Reshaping a two-helix minibinder against a bacterial chemoreceptor domain

The starting design is a 66-residue minibinder: two helices, joined by a loop, lying against a helical face of a chemoreceptor zinc-binding domain-containing protein from Bacteroidota. The structures and the effect of every change are inferred from computer predictions, not measured.

Target: MSDFYFQIACKYQHFWVKHIISIIKETPNSKAVIPFQLRNSYLDNWIHSFKEENKFIIEALKLHSTCNSITKYNDMFNKIVLKILNLKNQERNDEARFEFDSLEKISEKIANNIKNIQLKIRGYYS

Starting design: MLREKVERKERKLREAVAEFEREKEKWRASGNRDDEPLSPDLSRALYQLVNSFNDAQEAERELRRQ

Folding the sequences together gives this model.
Amino acid sequence: MSDFYFQIACKYQHFWVKHIISIIKETPNSKAVIPFQLRNSYLDNWIHSFKEENKFIIEALKLHSTCNSITKYNDMFNKIVLKILNLKNQERNDEARFEFDSLEKISEKIANNIKNIQLKIRGYYS
Amino acid sequence: MLREKVERKERKLREAVAEFEREKEKWRASGNRDDEPLSPDLSRALYQLVNSFNDAQEAERELRRQ
Repeated sequence: MSDFYFQIACKYQHFWVKHIISIIKETPNSKAVIPFQLRNSYLDNWIHSFKEENKFIIEALKLHSTCNSITKYNDMFNKIVLKILNLKNQERNDEARFEFDSLEKISEKIANNIKNIQLKIRGYYS
Repeated sequence: MLREKVERKERKLREAVAEFEREKEKWRASGNRDDEPLSPDLSRALYQLVNSFNDAQEAERELRRQ
């Protein structure tokens, strides 16, 4: 079961990031709003559950730092989304566009850390 | 029962994954590459996949706490 969730976390994360970025690009400058539905919530939920369910394997494979990195980068992703929305509300569109490269880079770091966990766990059980 | 709820949510998630993969095939068949925008149908399927994932994860957490 946890391998199923790993596969989904690894496989669809980049499509979700593309979706979020597309929505942000389409958000009107004059609106103060974006519902927190743009938060990368499925990774928040996954990493929370993974840490609760797998304390033993995390300790055995020394994965605390990798898990913390995923949480850290996901928090950074969500903060930058909010920063972009604030900049657009202030009509500072050039600054907002600069931050899109940051979102893509953070997403790559998240994907690499999740893949690293997947590979280590598969190696342990093989 | 919570175990049955988990099984239903995971079944829904598998269905959402299958639907997303079908829509992705249509999107690619239309000439789209990974760097191009998602179609409305593919975006909808992706949103359903994410919601189903969140639902399944929450159901698993409830079962664990029982």

The binder's first helix runs past the target's F4, Y5, I8, Y12 and F15, and its loop reaches the target's K18 and H19. The second helix lays L46, V50 and F53 against the target's aromatic rings, then ends in a polar stretch where R64 meets the target's E52 and E53.

When E36Q is introduced into the starting design, predicted binding is essentially unchanged. The loop loses a backbone hydrogen bond to the target's K18, while the binder's D34 picks up a contact with the target's H14. The charge at position 36 seems to matter little, and the starting design stays.

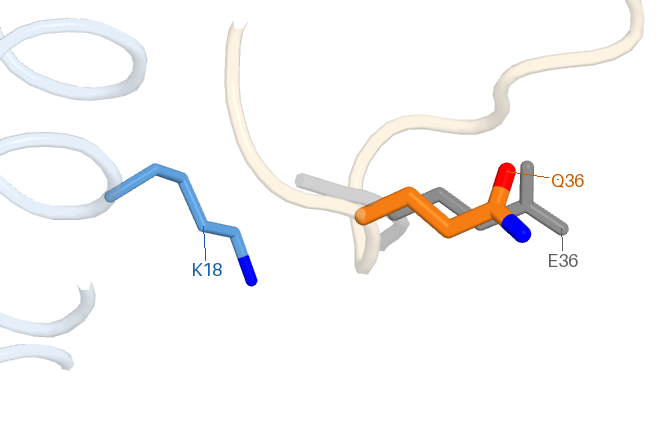
E36Q beside the target's K18, with the old side chain in gray, the new one in orange and target residues in blue. Here and below, any dashes link polar atoms that lie close in one sampled model; the text counts only contacts that most of the models share.

With L46H+F53H in place, the binder is predicted to fall far short of the starting design. L46 was lying against the target's F15, W16 and H19, and F53 against its Y5, I8, Y42 and W46. Polar histidines probably suit these greasy patches poorly, though no reliable pose emerges to show it.

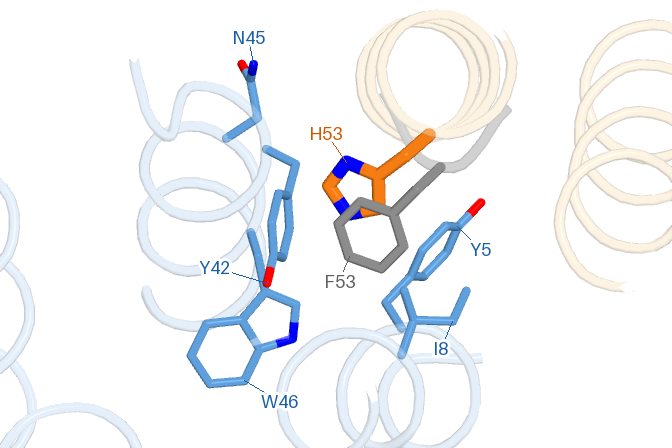
F53H with the target's Y5, I8, Y42 and W46.

The D35T+S43G variant is predicted to bind better, and becomes the best design so far. The binder's D35 only grazed the target's K18, and threonine makes no lasting contact. Position 43 brushes the target's H19 both before and after. These contacts do not explain the gain.

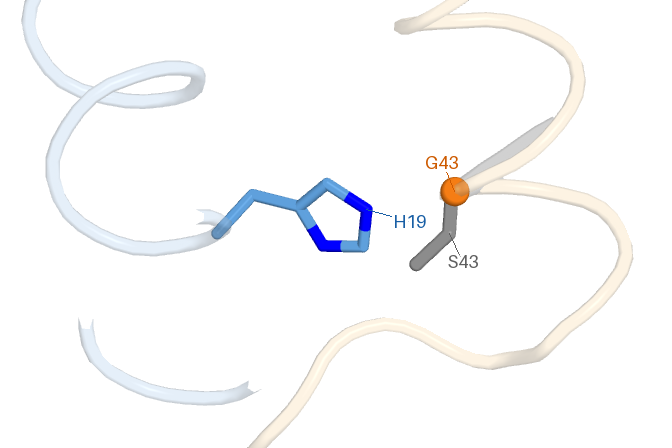
S43G next to the target's H19.

Introducing E10A+L46P+Q57R greatly weakens predicted binding, leaving no trustworthy pose. The binder's E10 and Q57 had made hydrogen bonds to the target's Y5 and S49, respectively. Proline at 46 is a natural suspect because it disrupts helices, but it is not tested alone.

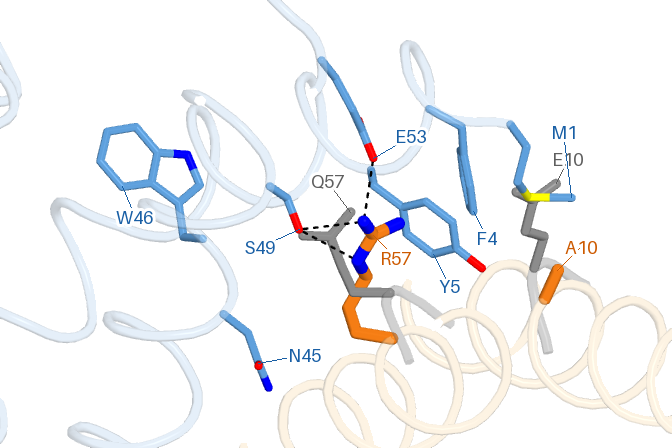
Q57R and E10A with the target's F4, Y5, S49 and E53.

With L13K+R14E, the modelled binder badly underperforms the best design so far and has no clear placement. L13 had covered the target's F4, Y5 and I8, and R14 had leaned on that same F4. Putting a charge where leucine met this nonpolar patch may be costly, as may reversing its neighbour's charge.

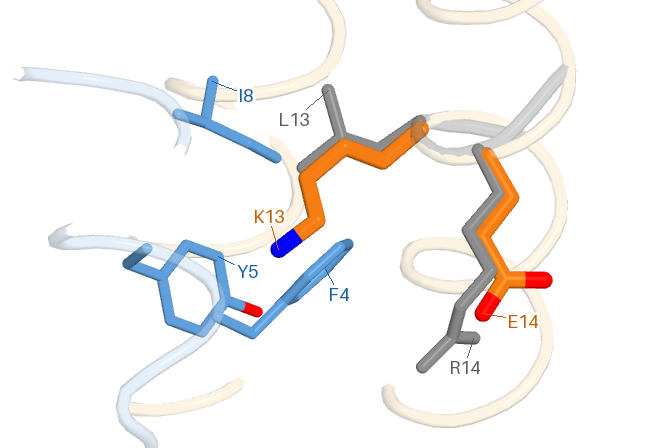
L13K and R14E, overlaid on the earlier pose, with the target's F4, Y5 and I8.

The E21W+D34E variant is expected to bind much worse, and its position on the target is uncertain. The binder's E21 had formed a salt bridge with the target's K11 and a hydrogen bond with its Y12, whereas D34 hardly reached its K18. Tryptophan cannot replace that salt bridge, which is one plausible cause.

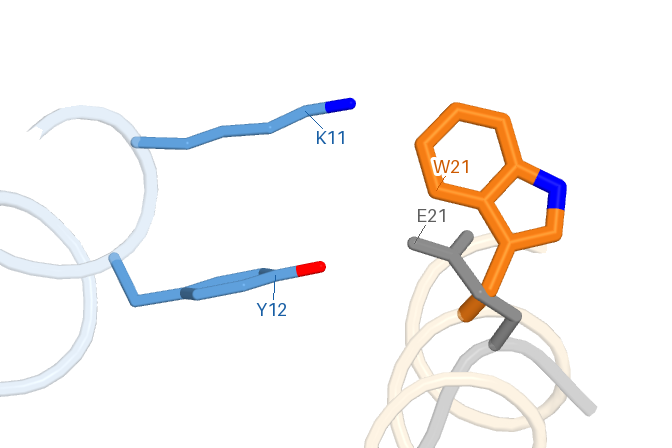
E21W with the target's K11 and Y12.

When E10M+L46V+F53I goes in, predicted binding drops sharply and no convincing complex forms. Methionine gives up E10's hydrogen bond to the target's Y5. Binder positions 46 and 53 stay hydrophobic but become smaller and branch nearer the backbone, so they may no longer reach the target's rings.

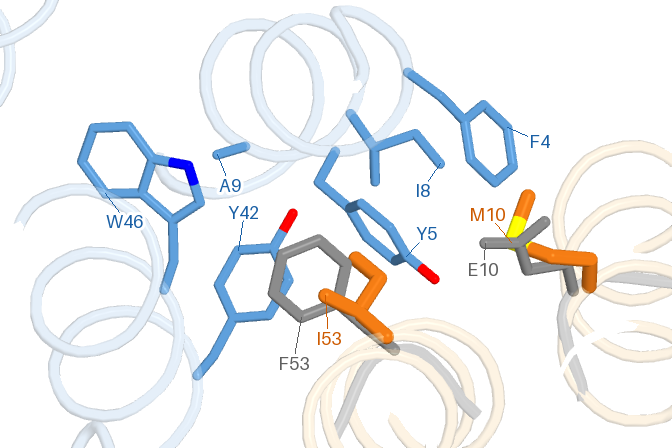
F53I and E10M, overlaid on the earlier pose, with the target's F4, Y5, Y42 and W46.

Carrying L38F+A56S+R64A, the binder is predicted to trail the best design so far by a wide margin. The original residues touched the target's H19, Y5 and E53, respectively, the last through a salt bridge that alanine cannot make. Without a dependable pose, the three effects are hard to separate.

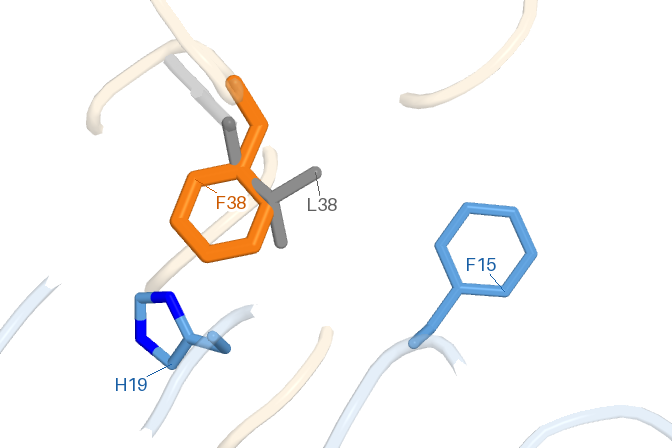
L38F, overlaid on the earlier pose, with the target's F15 and H19.

The F20A+E60M+R61Q variant is predicted to bind about equally well, but in a different pose. Binder position 20 moves from the target's Y12 and F15 to its I23. M60 meets the target's I8, Y12 and Y42 rather than Y5, and Q61 rests on its Y42 and N45, replacing hydrogen bonds to N45 and S49. The rearrangement offers no advantage and is not kept.

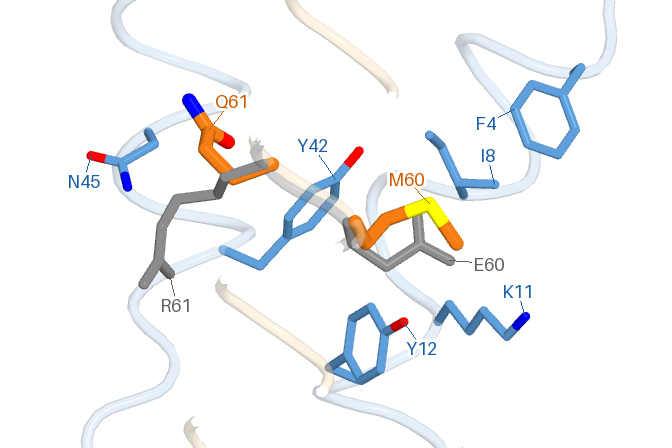
E60M and R61Q with the target's I8, Y12, Y42 and N45, the old binder overlaid on the new pose.

Adding L13F+F20M+N54I weakens computed binding severely, and the pose is unresolved. The first two changes reshape the binder's contacts around the target's I8 and F15, while the third removes a hydrogen bond to its N45. Extra hydrophobicity does not appear to help by itself.

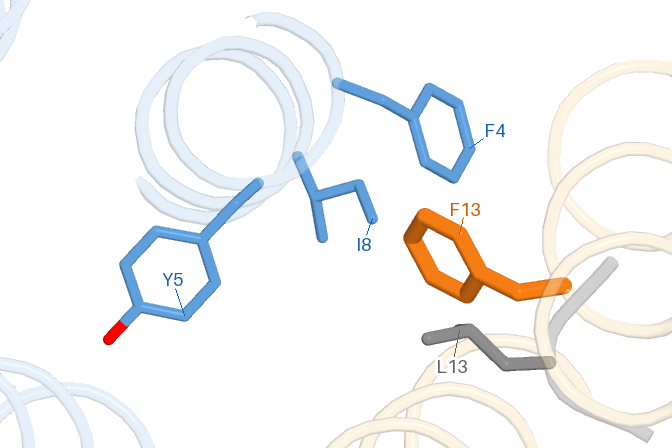
L13F with the target's F4, Y5 and I8.

With E21Q+R64A, the binder is expected to do far worse than the best design so far, with no settled pose. Each change removes a salt bridge, one to the target's K11 and one to its E53. Glutamine keeps glutamate's shape, so the result suggests that at least one of these charge pairs matters.

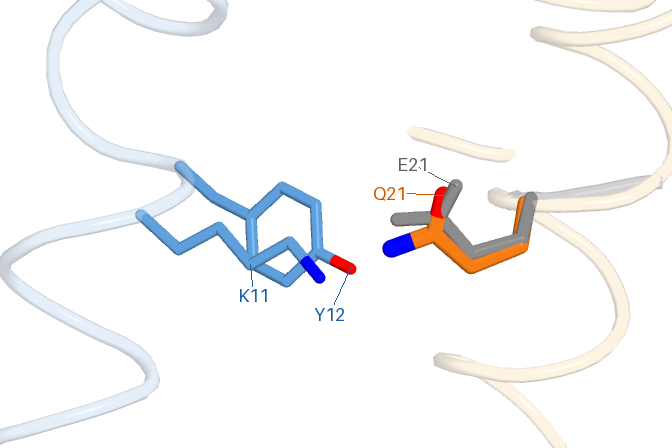
E21Q, overlaid on the earlier pose, with the target's K11 and Y12.

The E10K variant is predicted to bind better and is carried forward. Lysine keeps the contact with the target's F4 but lets go of its Y5, which now hydrogen-bonds to the binder's E60. The binder's L38 also gains the target's F15, while R61 loses its bond to the target's S49. Lysine makes no new salt bridge to the target, so the benefit may be indirect.

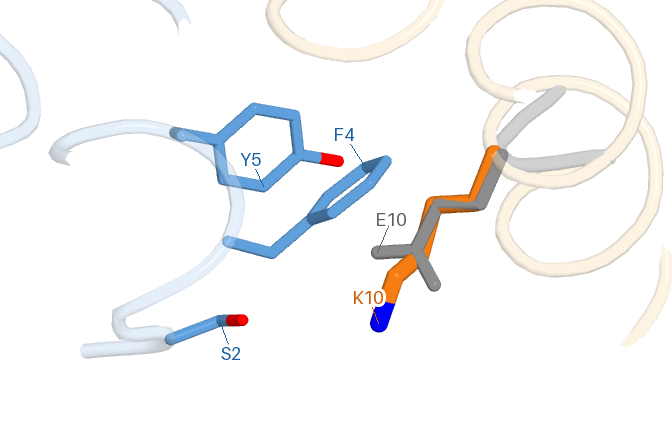
E10K with the target's S2, F4 and Y5.

When L13W+K24L+Y47E is introduced, predicted binding improves, giving a new best design so far. W13 touches only the target's F4, where leucine also reached Y5 and I8. L24 keeps lysine's contact with the target's F15, offering the ring a wholly nonpolar partner. E47 gives up tyrosine's contact with the target's W16 and hydrogen-bonds to its H19. Nearby, the binder's V17 and F20 leave the target's Y12 and pick up its F4 and K11, respectively. No single change can be credited.

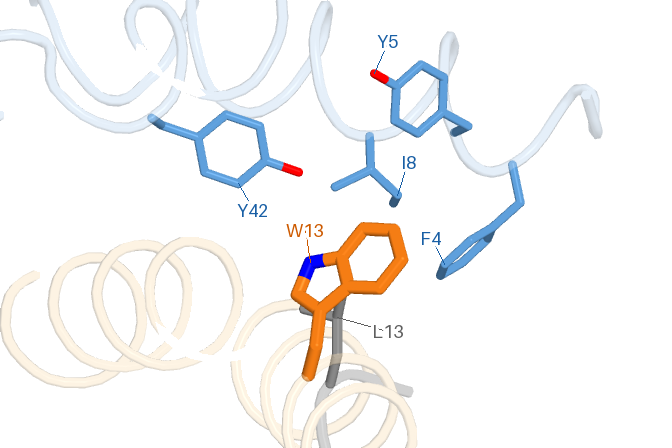
L13W with the target's F4, Y5, I8 and Y42.

With R64V, the modelled binder falls well below the best design so far. Arginine had formed salt bridges with the target's E52 and E53, and the short, neutral valine makes no steady contact. This single change points to the value of a long, positive side chain here, and fits the losses in both variants containing R64A.

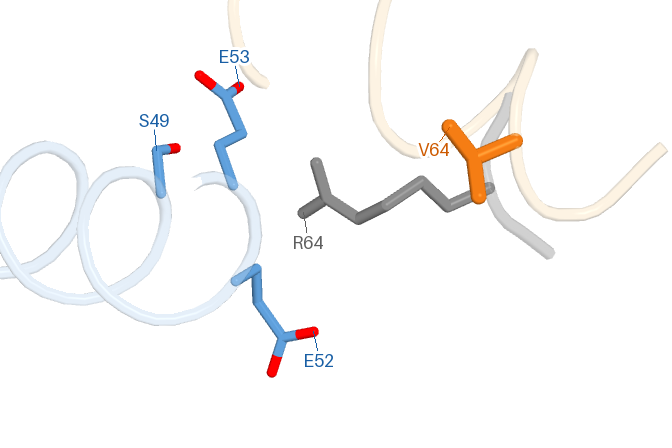
R64V with the target's S49, E52 and E53.

The F53N variant is predicted to bind much worse. Phenylalanine was nestled among the target's Y5, Y42, N45 and W46, whereas asparagine touches only its I8. A small polar group probably leaves this aromatic site underfilled, in keeping with the poor showing of the variants carrying histidine or isoleucine here.

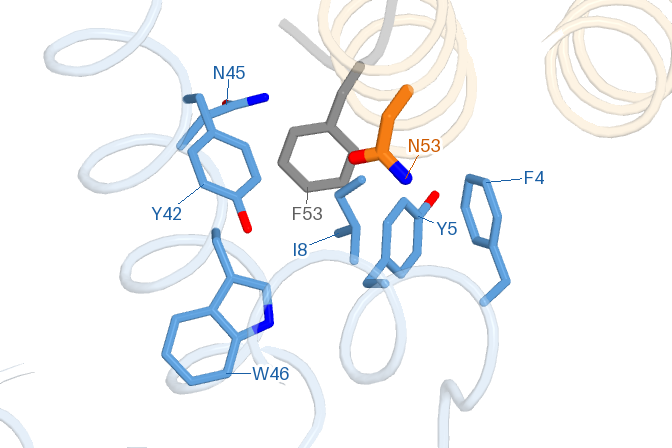
F53N with the target's Y5, I8, Y42 and W46.

Bringing in R14M+V17I+L46W weakens predicted binding. M14 still touches the target's F4, and I17 its F4 and I8. W46 keeps the target's W16 and H19 but trades its Y12 and F15 for its P35 and L38, and the binder's loop loses contacts with the target's K18. The larger ring may fit less well than leucine, although the other changes could contribute.

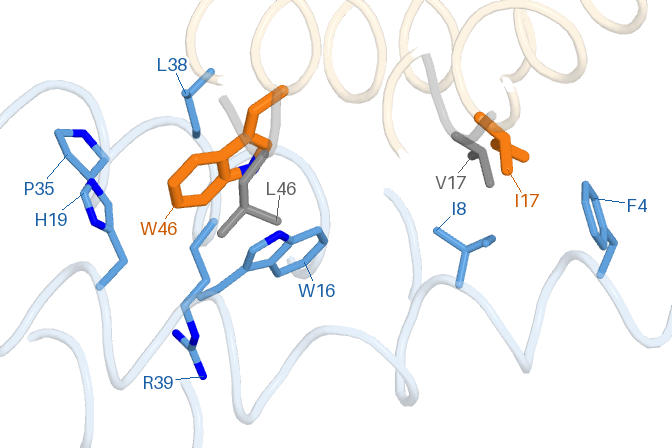
L46W and V17I with the target's F4, I8, W16, H19, P35 and L38.

With D34Y in place, the binder is expected to lag far behind the best design so far, and it cannot be placed reliably. By now D34 rests against the target's K18 and makes a backbone hydrogen bond to it. A bulky, neutral ring may disturb the loop's shape or forfeit the attraction to that lysine.

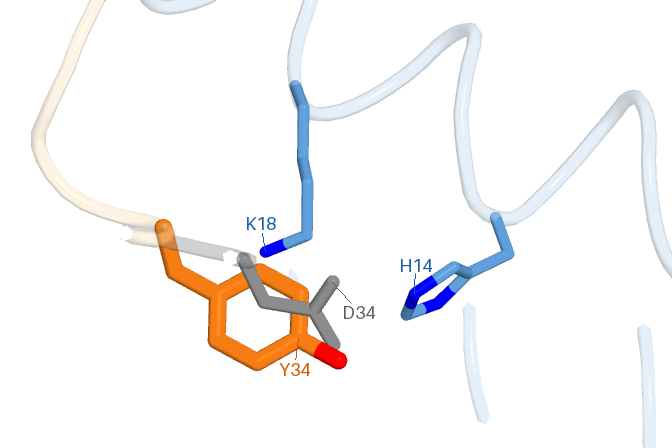
D34Y with the target's H14 and K18.

The V17M+V50I variant is predicted to bind much worse. M17 keeps the target's F4 but loses its I8. I50 retains the target's W16 and Y42, loses its Y12 and adds its I8 and L38, while the binder's L46 slips off the target's H19. The larger side chains may be nudging the helices out of their fit.

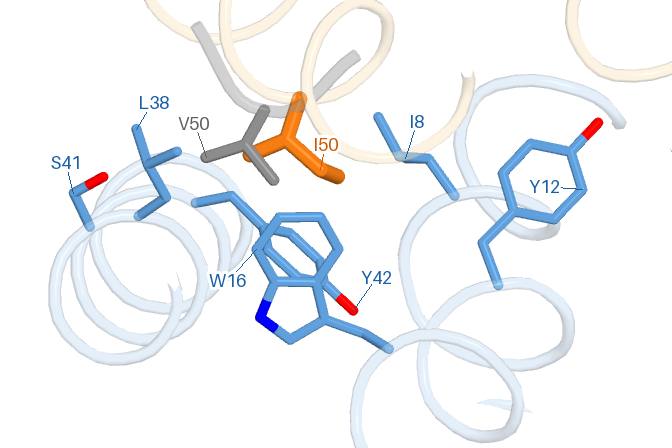
V50I with the target's I8, Y12, W16, L38 and Y42.

The best design overall carries E10K+L13W+K24L+D35T+S43G+Y47E. It is predicted to bind far better than the start, with a confidently modelled interface.

Final design: MLREKVERKKRKWREAVAEFERELEKWRASGNRDTEPLSPDLGRALEQLVNSFNDAQEAERELRRQ

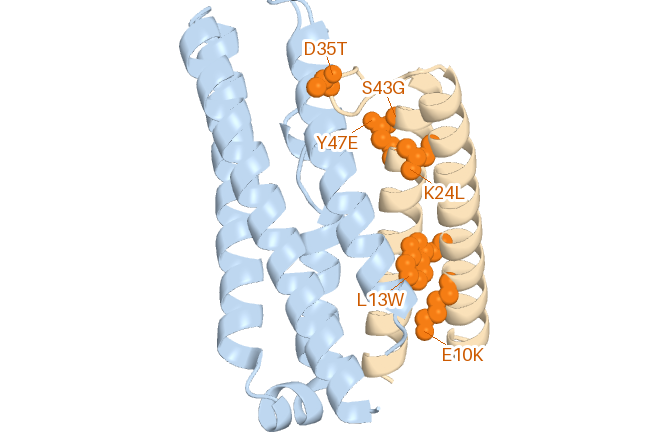
The final complex, with the target in pale blue, the binder in pale orange and side chains that differ from the start as orange spheres.

For this target, the predictions favor a well-fitted hydrophobic core bordered by charge pairs. The clearest preferences on the binder are phenylalanine at 53 among the target's aromatic rings, arginine at 64 facing its E52 and E53, aspartate rather than tyrosine at 34 beside its K18, and lysine over glutamate at 10. Evidence from combined changes also supports leucine at 46, valines at 17 and 50, and glutamate at 21 opposite the target's K11. Tryptophan at 13, leucine at 24 and glutamate at 47 are favored as a set, as are threonine at 35 and glycine at 43. The predictions argue against polar side chains in the core, resizing its residues on the assumption that any hydrophobe will do, and removing the salt bridges around it.